# Designing a minibinder for an MmcQ/YjbR family protein

Arginine and lysine make awkward partners at an interface: they are flexible, they like water, and burying their charges is costly. This site on an MmcQ/YjbR family DNA-binding protein from Phenylobacterium sp. mixes several of them with nonpolar side chains, so a binder has to accommodate both.

Target sequence: MTSPPPAAVPQASALRAAIQAMPGAGGSPLALPSARGVTLWKVMGRMFAIQTDAPKNQSVILKCDPHLAEILKQQYAGVGHRSHLDRRFWISVTLDADVPLAETQRLVAHSYDLVRAGLTRKQKAELEALAT

Starting minibinder, 93 residues: NKKKKEKLYIKELKEKFGKFIKAMIDIFESGKSKEEIIEEKNEANNKNDEELLNVHLKYGADLDSPDVKKAQKELTDLYEKKVKPYEDKLKAQ

This is the structural model for those sequences.
Amino acid sequence: MTSPPPAAVPQASALRAAIQAMPGAGGSPLALPSARGVTLWKVMGRMFAIQTDAPKNQSVILKCDPHLAEILKQQYAGVGHRSHLDRRFWISVTLDADVPLAETQRLVAHSYDLVRAGLTRKQKAELEALAT
Amino acid sequence: NKKKKEKLYIKELKEKFGKFIKAMIDIFESGKSKEEIIEEKNEANNKNDEELLNVHLKYGADLDSPDVKKAQKELTDLYEKKVKPYEDKLKAQ
């Protein structure tokens, strides 16, 4: 597509909508002025995505299988290590760059699934009850 | 003051991650069942992720700083030295 790029942050809106469809997923913006535009996305109290939606920083930090993470970093300039979290298990994804929307959506779902798989049996049962 | 905040960030990062490493070793040495160790390990990882975020928000450190990158690498290396052998042994069970 050689058209001008679409209006700013179409991936940010699409990711927010996809997350809202995930069972038990929720988020809130940080109240701190230094964290303006940052949303923490959690499931059963555990972080699975940290989304920055600011004029010059459209990105999301996601949990990722370490083997897949190395593949993605080689494949995409927009996938990296720019994270204050454990770099072995968390990647950064620059939105509206070289990672297609569908791939970014899959990576958000991957992060959610990894965190969900690590929940206690009690938490998983509570989450399944919400889905019904 | 930027360099001072960076030094405080690195200090607190090392303190929190050091406590996390010790907590992980204690869990693996607890004598609990494999399932209990896995559940406690996952909870410790979650708490560590939240503490690392909180330390970052407190100081606003520049992740591109060579000193920050060096500190993060040192902690990852320490984890691989101190904790990874326990993880590998558990997977082999």
């Amino acid at each position: 597509m050689t058209s001008p790029p679409p209006a700013a942050v179409p991936q940010a809106s699409a990711l927010r909508a996809a997350i809202q469809a995930m069972p038990g997923a929720g988020g809130s913006p940080l109240a701190l002025p230094s964290a303006r535009g940052v949303t923490l996305w959690k499931v059963m109290g555990r972080m699975f995505a940290i989304q920055t939606d600011a004029p010059k920083n459209q990105s999301v930090i996601l949990k990722c299988d370490p083997h897949l993470a190395e593949i993605l970093k080689q494949q995409y300039a927009g996938v990296g290590h720019r994270s204050h979290l454990d770099r072995r298990f968390w990647i950064s994804v620059t939105l509206d760059a070289d990672v297609p929307l569908a791939e970014t959506q899959r990576l958000v779902a991957h992060s959610y699934d990894l965190v969900r798989a690590g929940l206690t049996r009690k938490q998983k049962a509570e989450l399944e009850a919400l889905a019904t | 003051n930027k360099k001072k905040k960076e030094k405080l960030y690195i200090k607190e990062l090392k303190e929190k991650f050091g406590k996390f490493i010790k907590a992980m070793i204690d869990i693996f040495e607890s004598g609990k069942s494999k399932e209990e160790i896995i559940e406690e390990k996952n909870e410790a990882n979650n708490k560590n992720d939240e503490e690392l975020l909180n330390v970052h928000l407190k100081y606003g450190a520049d992740l591109d700083s060579p000193d920050v990158k060096k500190a993060q690498k040192e902690l990852t290396d320490l984890y691989e030295k101190k904790v990874k052998p326990y993880e590998d042994k558990l997977k082999a069970q």

The starting binder met the target with its second helix, its third helix and the loop between them. All structures and binding effects here were computed, not measured in a laboratory. Each trial modified the running best and was compared with it.

Trial 1. With E36D, predicted binding improved. In the binder's second helix, Glu36 had made no steady contact, whereas Asp36 formed a salt bridge with target Arg121. The shorter side chain probably positioned the same charge better. Binder Leu53 also gained contact with target Ile50, and binder Leu57 a backbone hydrogen bond to target Ser34. This became the running best.

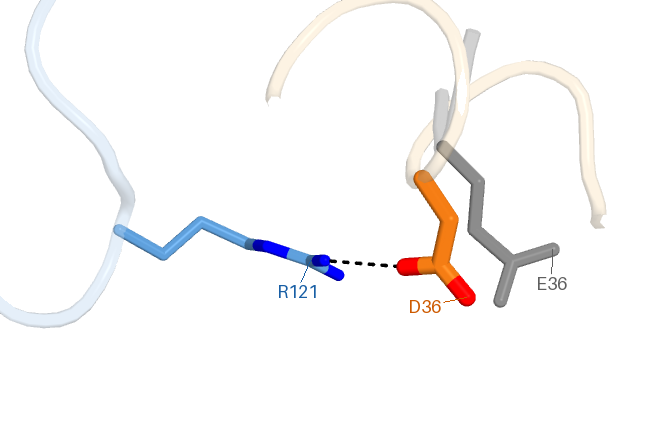
E36D beside target Arg121, with the old side chain gray, the new one orange and target residues blue. Only one of the repeated predictions is pictured each time, with dashes for its possible hydrogen bonds; the description keeps to bonds found in a majority of the models.

Trial 2. The computed effect of E39D was neutral. Like the glutamate before it, binder Asp39 rested against target Thr120 and held target Arg121 by both a salt bridge and a hydrogen bond to its backbone. Either acid apparently served, and the running best stayed unchanged.

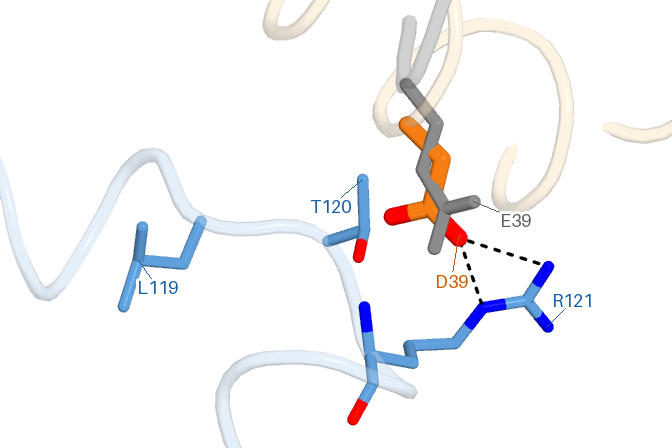
E39D with target Leu119, Thr120 and Arg121.

Trial 3. Due to E39G/D64E, the modelled interaction was undermined. Binder Gly39 gave up both bonds to target Arg121, while Glu64 in the binder's loop lost the salt bridge that aspartate had made to target Arg82. Either loss could have been responsible.

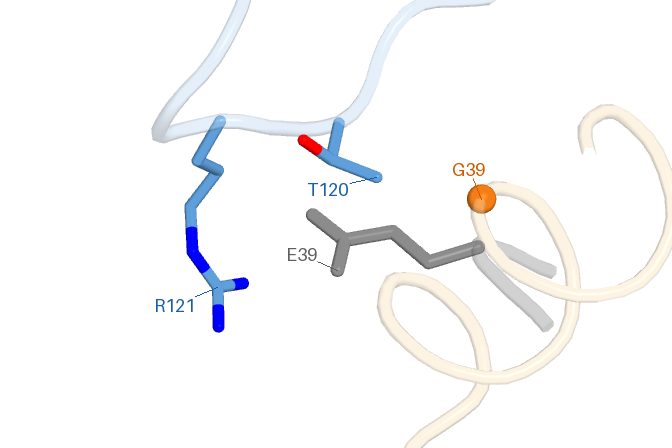
E39G with target Thr120 and Arg121.

Trial 4. With N42H/E43Q/T76V, the binder was expected to bind far less avidly. It adopted a different pose: binder His42 met target Pro55, binder Gln43 had no steady partner, and position 76 in the third helix traded target Arg88 for target Leu32. No single substitution could be blamed.

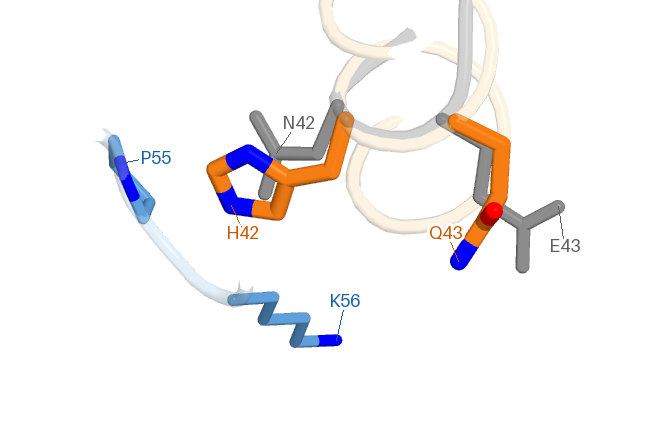
N42H/E43Q near target Pro55 and Lys56, with the old binder laid onto the new pose.

Trial 5. With N46H/H56Y, predicted binding came out far weaker than for the running best. In the binder's second helix, Asn46 had lain against target Arg46, and His56 against target His84. Neither replacement kept a steady contact, the pose shifted, and salt bridges to target Lys42 and Arg88 disappeared. One or both larger side chains may have fitted poorly.

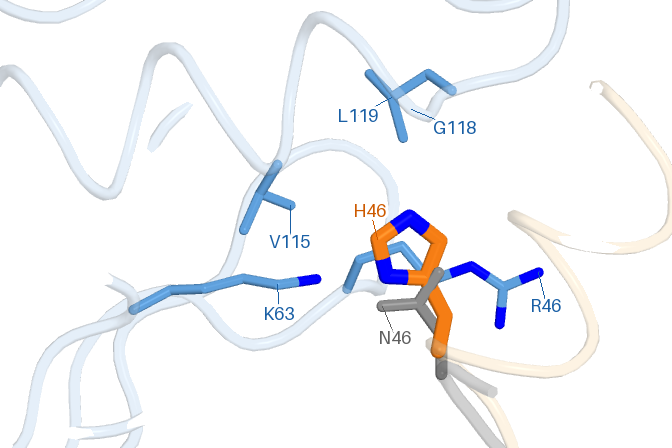
N46H with target Arg46, Lys63, Val115, Gly118 and Leu119.

Trial 6. In the case of L53I/L63F, modelled binding suffered. Binder Ile53 kept target Ile50 but exchanged target Leu40 and His84 for Met47, while Phe63 in the binder's loop added contact with target Arg82. Contacts with target Leu32 and Arg88 were lost elsewhere. Both substitutions stayed nonpolar, suggesting a problem of shape.

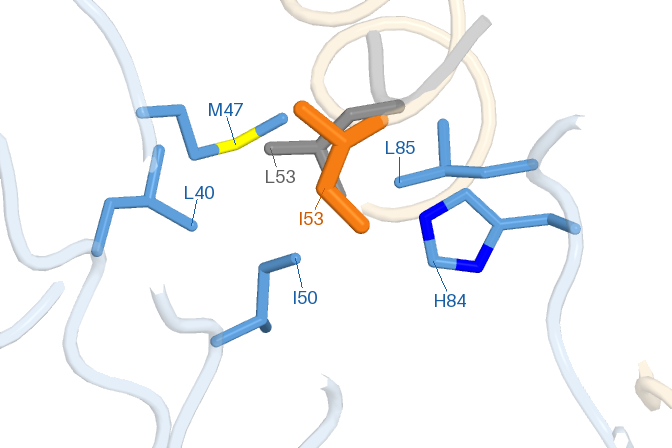
L53I among target Leu40, Met47, Ile50, His84 and Leu85.

Trial 7. The predicted effect of N42Q, judged against the running best, was neutral. Binder Asn42 had only grazed target Arg46 and Gly118. The longer glutamine settled against that glycine, but the hydrogen bond to target Ser34 was lost elsewhere. The substitution was not kept.

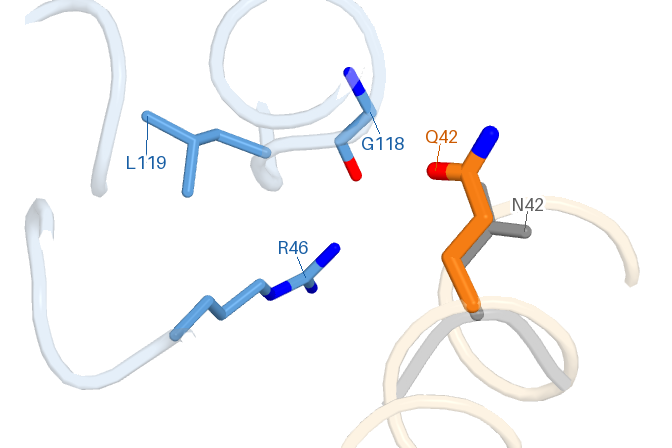
N42Q with target Arg46, Gly118 and Leu119.

Trial 8. Due to E43T/E50L, the computed interaction was severely undermined. Binder Glu50 had formed a salt bridge from the second helix to target Lys42, which leucine could not do. In a different pose, binder Leu50 merely brushed target Arg82, and binder Thr43 had no steady contact. Removing two acids plausibly weakened attraction to this basic surface.

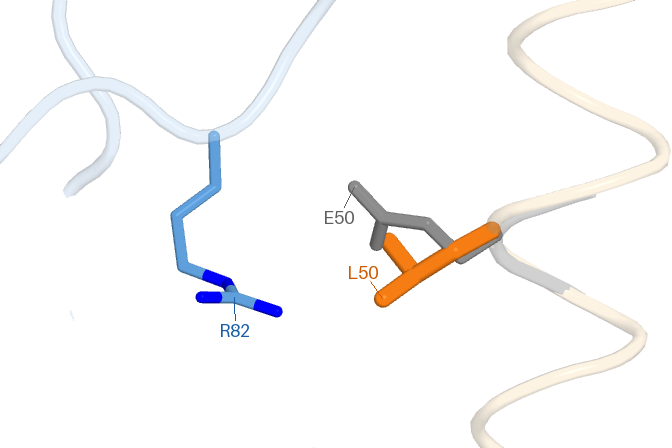
E50L near target Arg82, with the old binder laid onto the new pose.

Trial 9. With E50K/Q72E/Y79W, the binder was predicted to hold the target far less avidly. Binder Lys50 lost the bridge to target Lys42, which it may have repelled. The pose changed, moving third-helix positions 72 and 79 from the target loop around Arg87 to target Ala31 and Pro33, respectively.

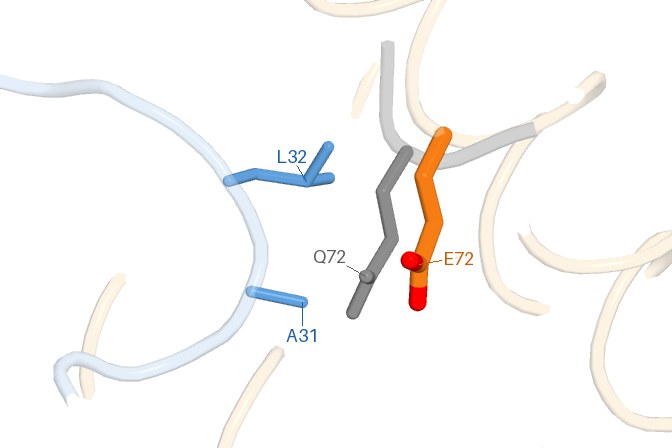
Q72E near target Ala31 and Leu32, with the old binder laid onto the new pose.

Trial 10. With E39K, modelled binding came out far weaker. Binder Lys39 retained none of the glutamate's contacts with target Thr120 and Arg121, and binder Asp49 stopped leaning on target Trp90. Placing a positive charge opposite an arginine was the likely cause.

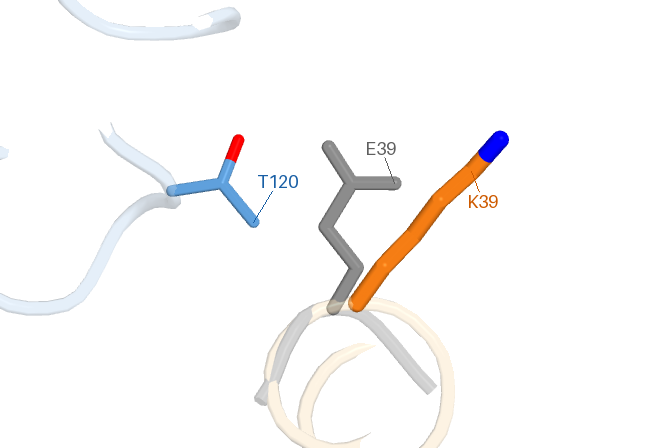
E39K near target Thr120, with the old binder laid onto the new pose.

Trial 11. As for E43Y, predicted binding suffered greatly. Binder Glu43 had only skimmed target Arg46 and Thr120, and tyrosine found no steady partner. The pose shifted, costing binder Glu39 two interactions and binder Glu50 its salt bridge. The faint original contacts did not explain so large an effect, though added bulk or lost charge might.

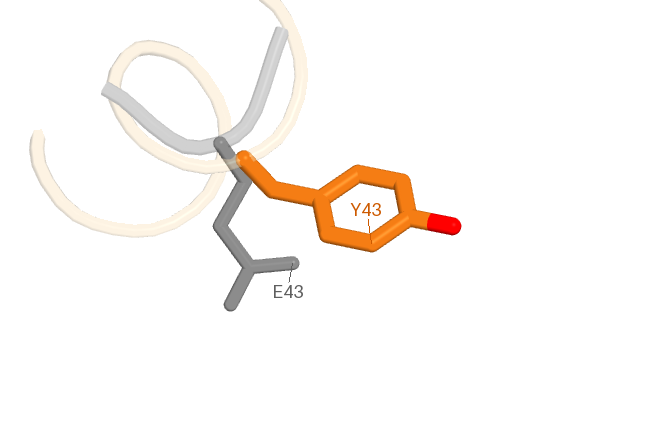
E43Y with the old binder laid onto the new pose and no target residue close enough to draw.

Trial 12. The computed effect of E39Q/N46D/L57T was a large reduction in binding. Binder Asp46 gained a salt bridge to target Arg46, but the binder's neutral Gln39 let go of target Arg121. At binder position 57, leucine had reached target Leu30, Leu32, Ser34 and Ala35, of which the smaller threonine kept only Leu32. The new bridge apparently could not compensate.

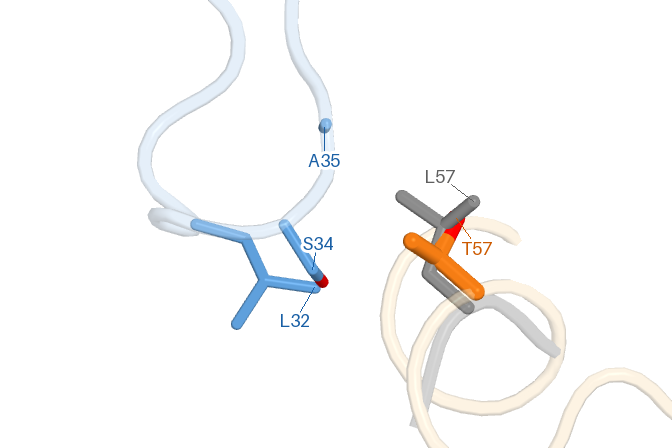
L57T near target Leu32, Ser34 and Ala35, with the old binder laid onto the new pose.

Trial 13. Due to E43V/Q72N, the predicted interaction was undermined. Binder Val43 stayed as marginal as the glutamate, and binder Asn72 made firmer contact with target Arg87. However, the pose shifted and binder Glu80 lost its salt bridge to target Arg88, perhaps the greater cost.

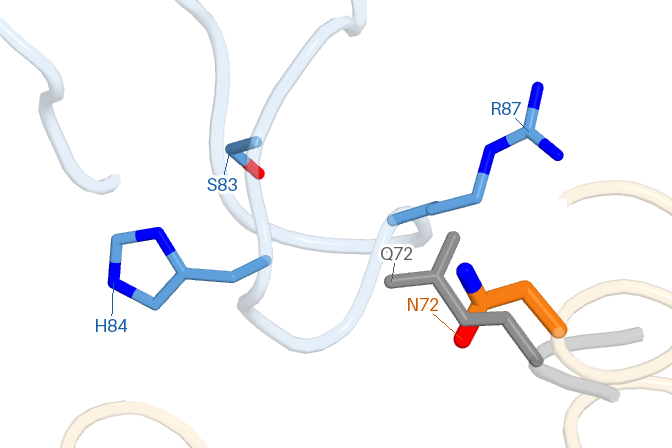
Q72N with target Ser83, His84 and Arg87.

Trial 14. With N42G/L53H, the binder was expected to bind more avidly. Binder Gly42 made a backbone hydrogen bond to target Arg46, possibly because removing the side chain allowed a closer approach. Binder His53 replaced leucine's nonpolar contacts with packing against target Met47 and a hydrogen bond to target His84. Although binder Leu57 lost target Leu30 and Ser34, the pair was carried forward, with neither substitution's share isolated.

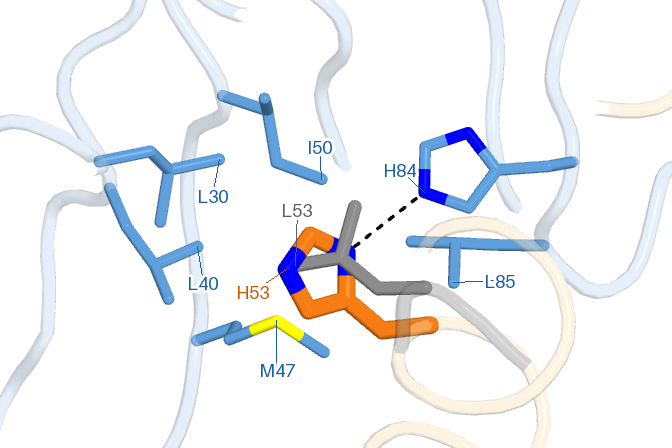
L53H among target Leu30, Leu40, Met47, Ile50, His84 and Leu85.

Trial 15. With E39D/N46Y/G60N, predicted binding came out far weaker than for the new running best. The binder could not be placed reliably, so its new contacts were unknown. Since E39D had been tolerated earlier, suspicion fell on the bulky tyrosine facing target Arg46, or on losing the binder's flexible loop residue Gly60, which had made no steady contact.

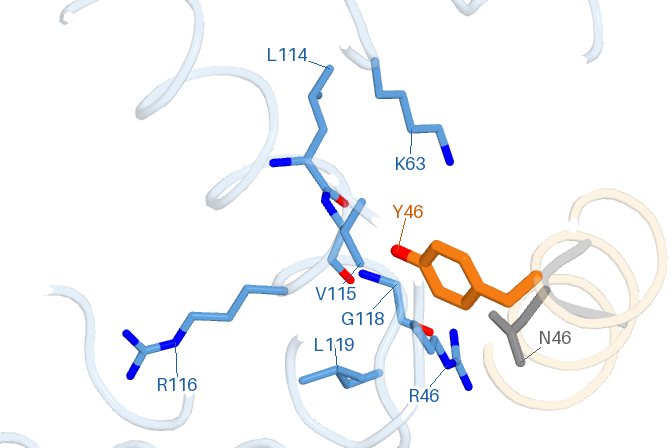
N46Y laid onto the earlier design's pose, near target residues including Arg46, Lys63 and Leu119.

Trial 16. In the case of F17Y/H56G/K73Q, modelled binding improved. In the binder's first helix, Tyr17 kept phenylalanine's contact with target Asp86 and added a hydrogen bond, as its hydroxyl allows. Binder Gly56 largely released target His84, perhaps making room for binder Tyr9, which now lay against that histidine and hydrogen-bonded to it. Binder Gln73 newly grazed target Arg87. Binder Asp49 gained a salt bridge to target Lys63, while binder Glu50 lost its bridge and binder His53 its hydrogen bond. All three substitutions were kept, with the credit shared.

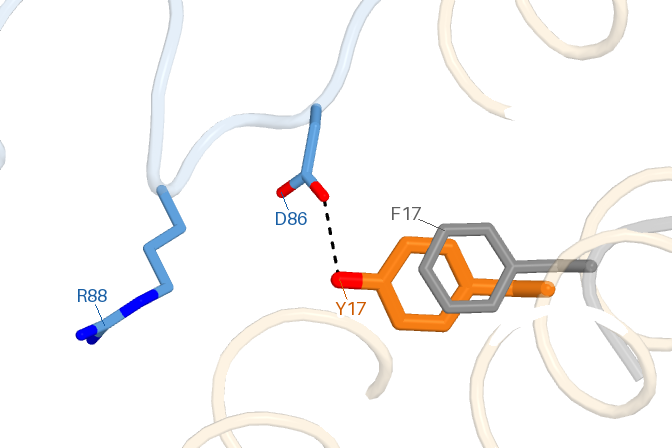
F17Y with target Asp86 and Arg88.

Trial 17. The predicted effect of E39D/E51N/L52S was a reduction in binding. Binder Asp39 preserved the glutamate's contacts, and binder position 51 had no steady partner before or after. Binder Ser52, however, lost leucine's packing against target Leu85 and Asp86, and binder Glu35 lost a salt bridge to target Arg121. These losses probably outweighed a new hydrogen bond from binder Thr76 to target Asp86.

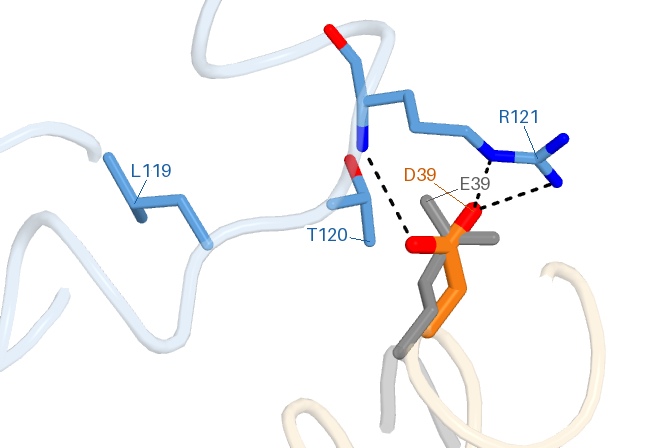
E39D with target Leu119, Thr120 and Arg121.

The overall best was the design from trial 16, carrying F17Y/E36D/N42G/L53H/H56G/K73Q. It was predicted to bind far better than the start, with a confidently modelled interface.

Final sequence: NKKKKEKLYIKELKEKYGKFIKAMIDIFESGKSKEDIIEEKGEANNKNDEELHNVGLKYGADLDSPDVKKAQQELTDLYEKKVKPYEDKLKAQ

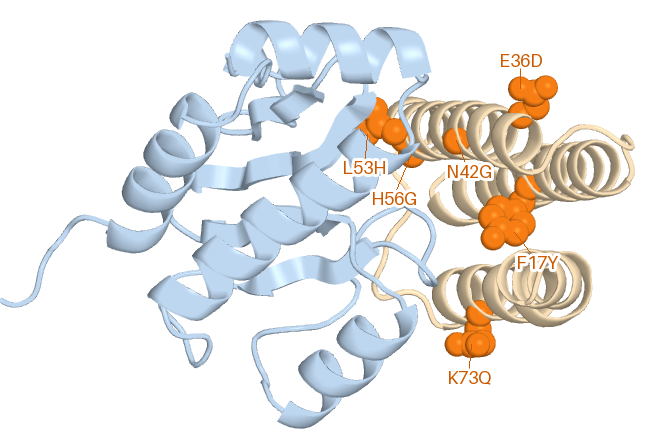
The final complex, with the target pale blue, the binder pale orange and side chains that differ from the start as orange spheres.

The predictions favored acids facing the target's basic residues. Binder Glu35, Asp36 and Glu39 gathered around target Arg121, with aspartate preferred at 36 and either acid accepted at 39. Binder Asp49, Asp64 and Glu80 paired with target Lys63, Arg82 and Arg88, respectively. Between these charges, binder Leu52, Leu57, Leu63 and Tyr79 supplied packing, and binder Tyr9 and Tyr17 combined packing with hydrogen bonds to target His84 and Asp86. Glycines at binder positions 42 and 56 and histidine at 53 were favored within the combinations tried.

The predictions argued against removing or reversing the charge at binder position 39, and against replacing binder Glu43, however light its contacts looked. Every variant that changed binder Asn46 or Glu50, or put a small polar residue in place of binder Leu52 or Leu57, also fared worse, though always alongside other substitutions. As modelled, this target preferred well-placed acids around a close-fitting patch of leucines and hydrogen-bonding aromatic rings.